# A minibinder against a DUF305 domain-containing protein

The target was a DUF305 domain-containing protein from Pseudomonadota.

Target sequence: MPLRYTIVPAALLLSAAGPHAQPPGPFYSEMDTAMSRMMAQMHVEPTGDVDRDFVRMMVPHHQGAIEMAVAQLKYGKDPVLKRIAQEIIIEQREEIDVMKMAVGDPLPPSNPVPTQQRKSNP

Starting binder: SNMDQVEENMKLTIELLSEDDQKIAAKVKDKLMKKVRKEHPKGDDTEETRKALVKALRKFTKAARKALRK

A model of the two together, with the target as the first chain:
């Protein structure tokens, strides 16, 4: 399938969007989605095991923060903020793995689910 | 396995680096994971294996952050 909108020059898009001209678009949508998913998943019923409850809450917290940082990398311009976003991703992916291993029996386990088949293009 | 999951997450992290840094980080990942697999050839989910993986992850994260600072 040819990429018809690849004809749109990047300069034209920059002129239309301008710095801080309008907030809508994929950055704000991705931030809202990440925030909503994170908050829903952090609301867990306590088991009474503080270590496991910490991991159950903090894994989705870290996943949401990573998604927000990815949005900054995709749409942001400031090099300091892009570096901070990359550091967030690197550190919080490590912390997810460490937290899961620390409780010995990760919740929920990474079951073999069918490989995610993102519909690549409409 | 935990070893496969850790290595997969390192690969995902590498994809976020610049192309020049990806080659460096990939060599660091290969060196760290080769050492862990050599020291824990069964790959069992044991306390010893988890500690080795945590150490490898911390070293990888430090190298990846150092690459970002250039």
């Amino acid at each position: 399938m040819p990429l018809r909108y690849t004809i749109v020059p990047a300069a034209l898009l920059l002129s239309a969007a301008g710095p801080h001209a309008q907030p809508p678009g994929p950055f704000y949508s991705e931030m809202d989605t990440a925030m909503s998913r994170m908050m829903a998943q952090m609301h867990v019923e306590p088991t009474g095991d503080v270590d496991r409850d910490f991991v159950r809450m903090m894994v989705p917290h870290h996943q949401g923060a990573i998604e927000m940082a990815v949005a900054q990398l995709k749409y942001g311009k400031d090099p300091v903020l892009k570096r901070i976003a990359q550091e967030i991703i690197i550190e919080q992916r490590e912390e997810i793995d460490v937290m899961k291993m620390a409780v010995g029996d990760p919740l929920p386990p990474s079951n073999p689910v069918p490989t995610q088949q993102r519909k690549s293009n409409p | 396995s935990n070893m496969d999951q850790v290595e997969e997450n390192m690969k995902l992290t590498i994809e976020l680096l610049s192309e020049d840094d990806q080659k460096i980080a990939a060599k660091v990942k290969d060196k760290l994971m080769k050492k862990v697999r050599k020291e824990h050839p069964k790959g069992d989910d044991t306390e010893e294996t988890r500690k080795a993986l945590v150490k490898a992850l911390r070293k990888f994260t430090k190298a990846a952050r150092k690459a970002l600072r250039k």

All structures and outcomes below were computed, and none was checked by experiment.

## The binder's first and third helices and a loop

The first variant changed Gln5 to Val in the binder's first helix, and predicted affinity held level. The glutamine had grazed target Ser110, whereas valine rested against target Leu107, and binder Arg50 gained a hydrogen bond to the backbone of target Met101. These contacts brought no net benefit, so the starting design remained the parent, the best design so far and the basis for the next variant.

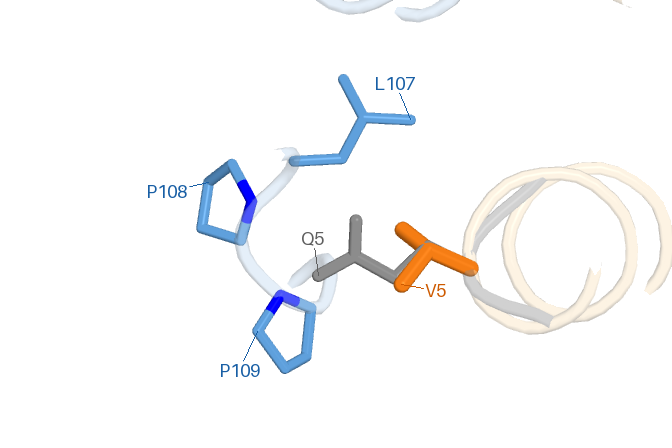
Gln5 to Val, with the old binder laid onto the new pose, the old side chain gray, the new one orange, and target Leu107, Pro108 and Pro109 blue. The close-ups each come from a single predicted structure, whose polar contacts are dashed; the text goes by what most predictions agree on, which may be fewer bonds.

Changing Leu57 to Pro and Arg69 to Pro, both in the third helix, gave a predicted loss. Leu57 had lightly touched target Glu94, Asp97, Val98 and Met101, while Arg69 had lain against the like-charged target Arg83. The variant could not be placed reliably on the target. Proline lacks a backbone amide hydrogen and may have disrupted the helix, though neither change was tested alone.

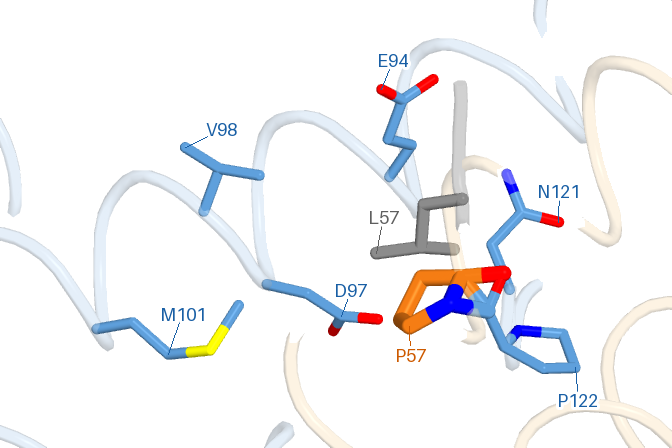
Leu57 to Pro, with target Glu94, Asp97, Val98 and Met101.

With Leu17 to Tyr, in a binder loop, the design underperformed in silico. The leucine had made no lasting contact with the target, yet the variant's binding position became uncertain. Direct contacts did not explain this result.

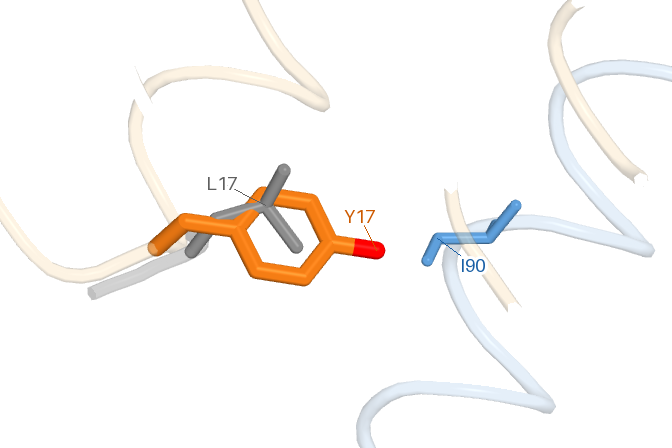
Leu17 to Tyr near target Ile90, with the variant laid onto the earlier design's pose.

Arg50 to Leu, in the third helix, left predicted affinity about the same. Arginine had rested against target Met101 and Gly104, and leucine kept only the Met101 contact. Elsewhere, binder Val6, Leu16 and Leu57 gained contacts with target Met101, Ile90 and Glu94, respectively. The charge at position 50 appeared dispensable, perhaps because either side chain could offer hydrocarbon to the methionine. The parent was retained.

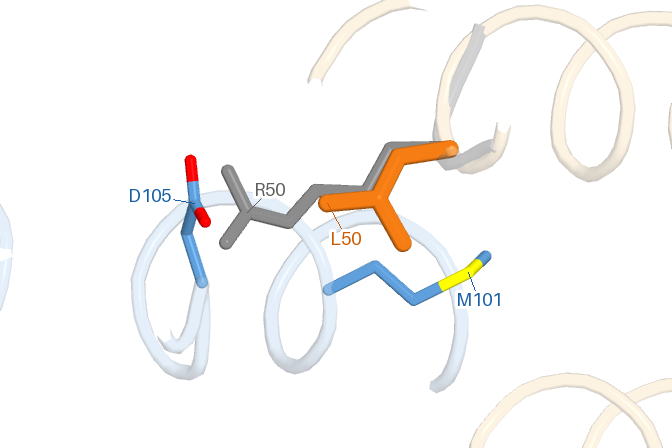
Arg50 to Leu near target Met101 and Asp105, with the old binder laid onto the new pose.

For Leu57 to Gln alone, the predicted effect was negative. The parent's light contacts along the target helix from Glu94 to Met101 gave way to a complex with no dependable arrangement. A polar amide may have been a poor substitute for leucine near the nonpolar Val98 and Met101 of the target.

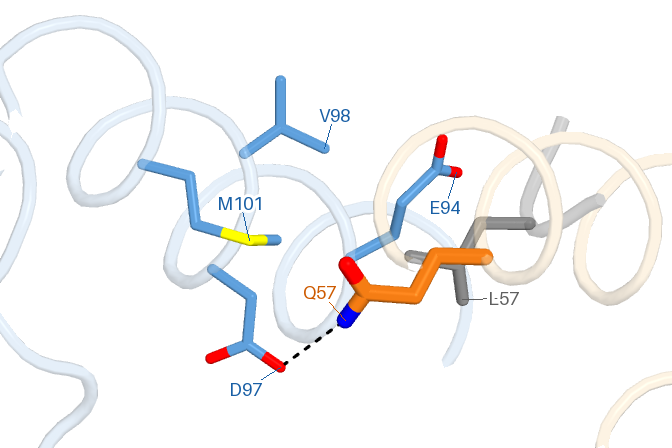
Leu57 to Gln, with target Glu94, Asp97, Val98 and Met101.

The next variant combined Asn9 to Lys with Leu16 to His in the first helix, and predicted affinity fell. Asn9 had formed a hydrogen bond with target Asp97. Leu16 had leaned on target Ile89 and made a backbone hydrogen bond to target Gln86. No trustworthy pose emerged for the variant, and the loss could not be assigned to either change.

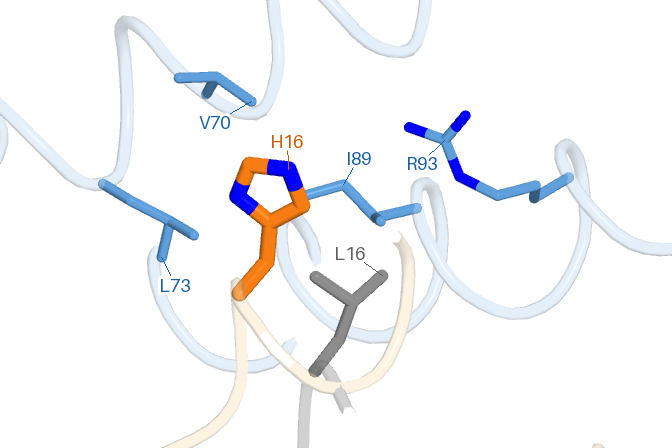
Leu16 to His, with target Val70, Leu73, Ile89 and Arg93.

## The target's glutamates and their surroundings

Arg65 to Lys, in the third helix, outperformed the starting design in silico. Arginine had formed salt bridges with target Glu87 and Glu91, whereas lysine lay against Glu91 and paired with it alone. Its compact charged tip may have suited that glutamate better, although the contacts gave no clear reason for the gain. This variant became the parent.

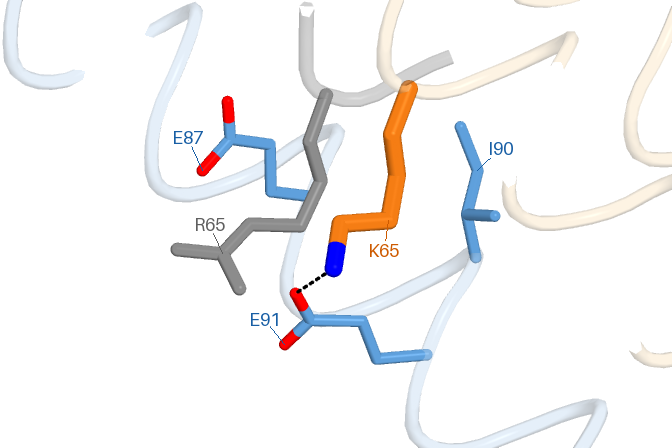
Arg65 to Lys, with target Glu87, Ile90 and Glu91.

Two first-helix changes, Glu8 to Val and Glu15 to Tyr, together produced a predicted loss. Position 8 had no stable target contact in either form, and tyrosine gave up the faint contact of Glu15 with target Thr115. Binder Leu68 also lost touch with target Glu87. Two charged side chains had become more hydrophobic without finding partners, but their separate effects were unknown.

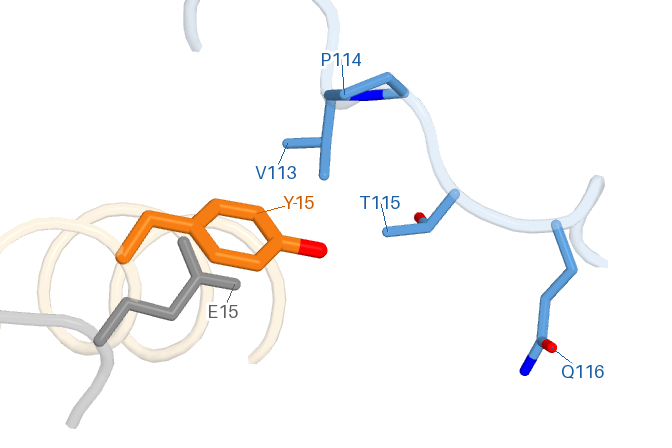
Glu15 to Tyr, with target Val113, Pro114, Thr115 and Gln116.

When Leu57 to Ile was paired with Lys65 to Arg, predicted affinity fell. Isoleucine sat more firmly against target Glu94 and Asp97, and arginine kept the salt bridge to target Glu91, but binder Thr61 lost its hydrogen bond to Glu94. Undoing the earlier lysine change plausibly contributed, so the result said little about isoleucine itself.

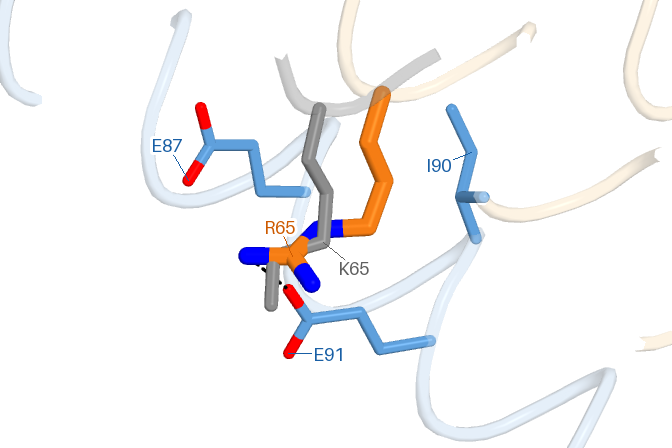
Lys65 to Arg, with target Glu87, Ile90 and Glu91.

Leu16 to Thr in the first helix and Leu53 to Tyr in the third had a neutral predicted effect. Threonine hydrogen-bonded to target Gln86 and still met target Ile89, but lacked leucine's contact with target Ile90. Tyrosine lay against target Met101 as its predecessor had. Binder Asn9 and Thr13 gained contacts with target Arg93, and binder Lys65 reached Ile90, while binder Leu68 parted from target Glu87. These shifts may have offset one another, and neither change was kept.

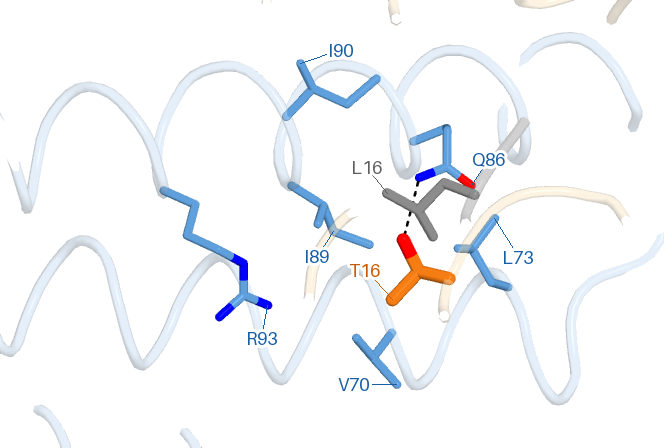
Leu16 to Thr, with target Gln86, Ile89, Ile90 and Arg93.

Changing Arg58 to Met in the third helix made no appreciable difference to predicted affinity. A salt bridge with target Glu94 became a glancing contact, and binder Thr61 lost its hydrogen bond to the same glutamate, while binder Leu12 reached target Ser110. The salt bridge therefore seemed replaceable in this setting, though the parent kept its arginine.

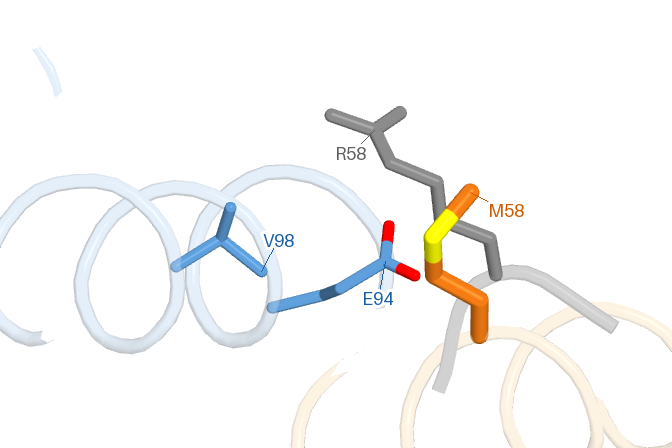
Arg58 to Met, with target Glu94 and Val98.

Near the end of the third helix, Ala67 to Leu and Arg69 to Asn together brought a predicted gain. Position 67 made no persistent target contact before or after. At position 69, the parent's salt bridge with target Glu87 became a hydrogen bond, and binder Ala64 lost contact with target Ile90. A neutral amide may have engaged Glu87 without repelling nearby target Arg83, or leucine may have supported the binder's fold. Their contributions were not separated, and both changes passed into the new parent.

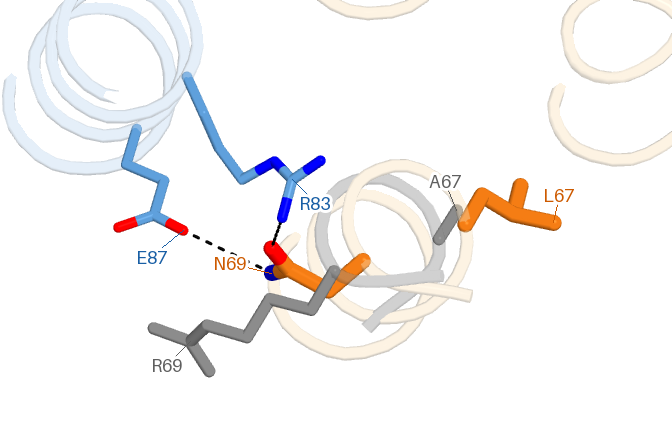
Arg69 to Asn and Ala67 to Leu, with target Arg83 and Glu87.

## The patch around target Gln86 and Ile90

A variant carrying Leu16 to Phe and Leu68 to Arg underperformed by a wide margin in silico. The two leucines had reached target Ile90 from different helices, and neither replacement did. Phenylalanine met target Val70 and Ile89 and kept the backbone hydrogen bond to target Gln86. Arginine formed a salt bridge with target Glu87 but brought its charge close to target Arg83. Hydrogen bonds from binder Leu12 to target Arg93 and from binder Asn69 to Glu87 also disappeared. Poorer nonpolar packing and charge repulsion were both plausible causes.

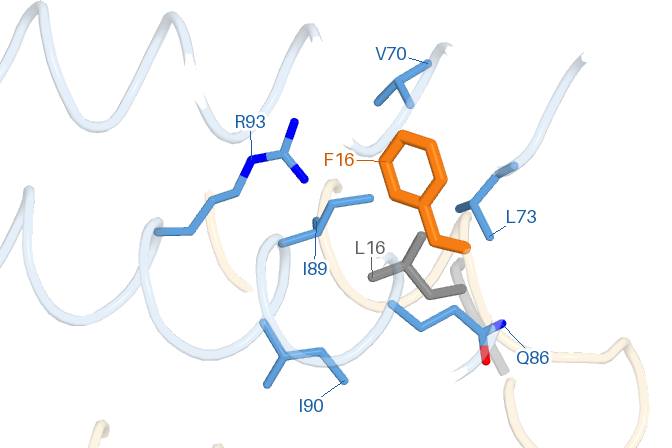
Leu16 to Phe, with target Val70, Gln86, Ile89 and Ile90.

On its own, Leu68 to Gln caused a large predicted loss. Leucine had lain against target Gln86 and Ile90. Glutamine hydrogen-bonded to Gln86 and to the backbone of target Arg83, but no longer reached Ile90. Binder Leu16 also lost that isoleucine, although binder Ala64 gained it. Position 68 thus appeared to need a nonpolar side chain, for which extra hydrogen bonds were no substitute.

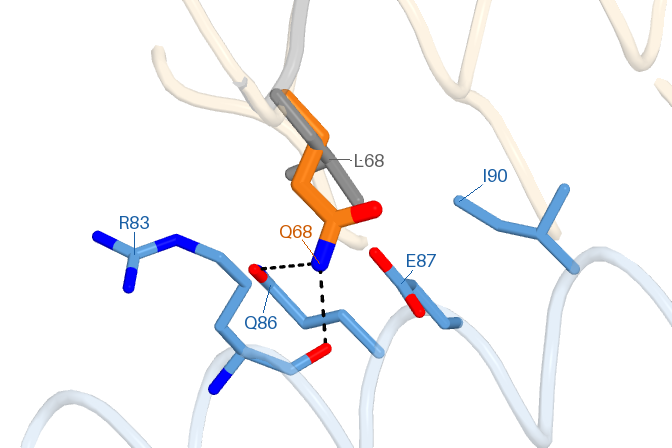
Leu68 to Gln, with target Arg83, Gln86, Glu87 and Ile90.

## The helix face bearing target Met101 and Glu94

At the binder's amino terminus, Ser1 to Trp had a negative predicted effect. Serine had no regular target partner, whereas tryptophan settled against target Met101. Meanwhile, binder Asp45 came near the like-charged target Asp105, and binder Thr61 lost contact with target Ile90. Accommodating the large ring may have shifted the binder at a cost to the rest of the interface.

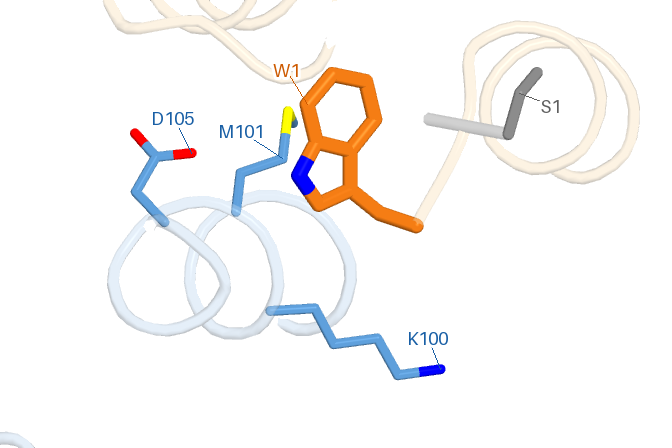
Ser1 to Trp near target Lys100, Met101 and Asp105, with the old binder laid onto the new pose.

With Arg58 to Leu, predicted affinity fell. The salt bridge to target Glu94 was replaced by only a marginal contact. A short, branched hydrocarbon presumably had little to offer the carboxylate.

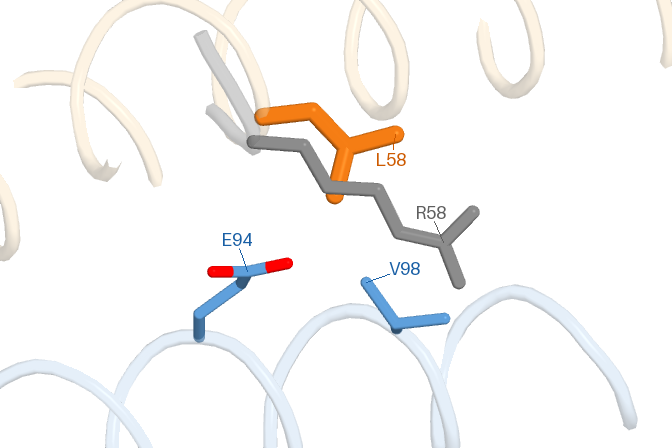
Arg58 to Leu, with target Glu94 and Val98.

Arg58 to Phe underperformed the parent in silico. The ring lay against target Glu94 and Val98, and binder Asn69 gained contact with target Arg83, but the salt bridge was gone. Since methionine had been tolerated, charge alone could not explain all the results at position 58. A long, flexible side chain may have mattered, although methionine had been tested on an earlier parent.

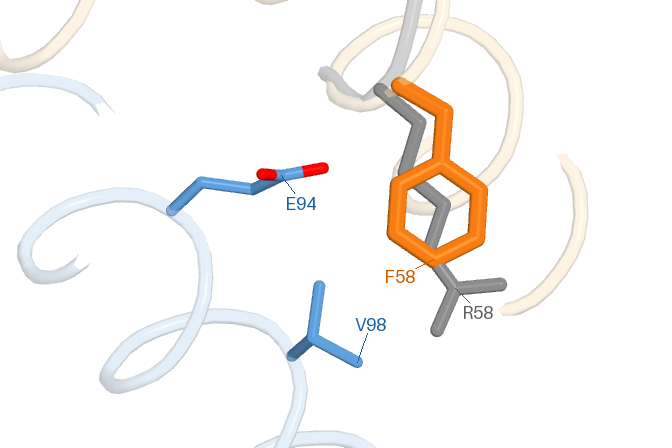
Arg58 to Phe near target Glu94 and Val98, with the old binder laid onto the new pose.

When Thr61 was changed to Asn in the third helix, predicted affinity rose. Both residues touched target Ile90 and hydrogen-bonded to target Glu94, though asparagine no longer pressed against the glutamate. Binder Lys65 gained contact with Ile90, while binder Leu12 lost its backbone hydrogen bond to target Arg93. The amide may have offered better hydrogen-bond geometry, but the contacts did not establish this. The change was kept.

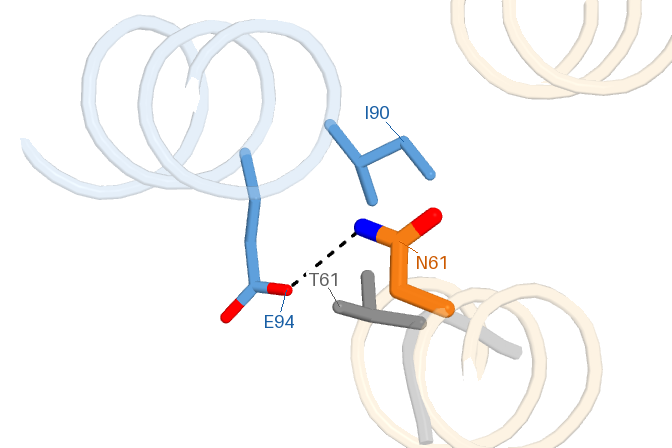
Thr61 to Asn, with target Ile90 and Glu94.

## The interface as a whole

The best design carried Thr61 to Asn, Arg65 to Lys, Ala67 to Leu and Arg69 to Asn. It far outperformed the starting binder in silico, and its interface was predicted with confidence.

Best design: SNMDQVEENMKLTIELLSEDDQKIAAKVKDKLMKKVRKEHPKGDDTEETRKALVKALRKFNKAAKKLLNK

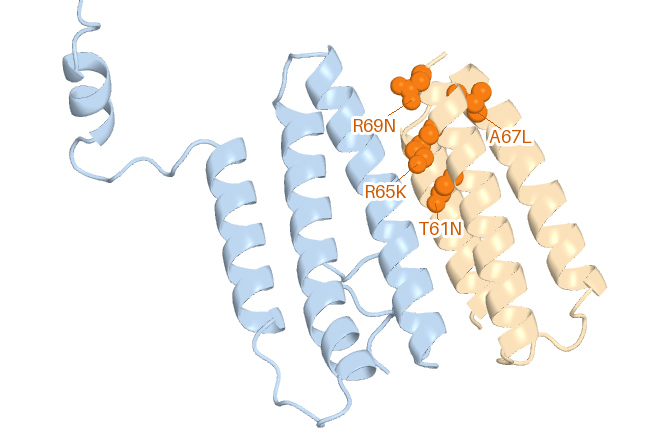
The whole final complex, with the target pale blue, the binder pale orange, and side chains that differ from the start shown as orange spheres.

The predictions favored a binder that laid two helices along the target from Arg83 to Met101 and covered its nonpolar residues. Binder Thr13, Leu16, Asn61 and Lys65 gathered around target Ile90, binder Val54 met target Val98, and binder Val6, Arg50 and Leu53 met target Met101. The clearest preference was for leucine over a polar residue at binder position 68, beside target Arg83 and Gln86. Leucine was also favored over glutamine at 57 and over tyrosine at 17, whereas position 50 accepted arginine or leucine.

For the target's acidic residues, the predictions favored a mix of amides and positive charges: binder Asn9 for Asp97, Arg58 and Asn61 for Glu94, Lys65 for Glu91, and Asn69, tested only alongside Leu67, for Glu87. They weighed against leucine or phenylalanine at binder position 58 and tryptophan at position 1. With less certainty, because the changes came in pairs, they also disfavored prolines in the third helix, hydrophobic replacements for binder Glu8 and Glu15, and positive charge next to target Arg83.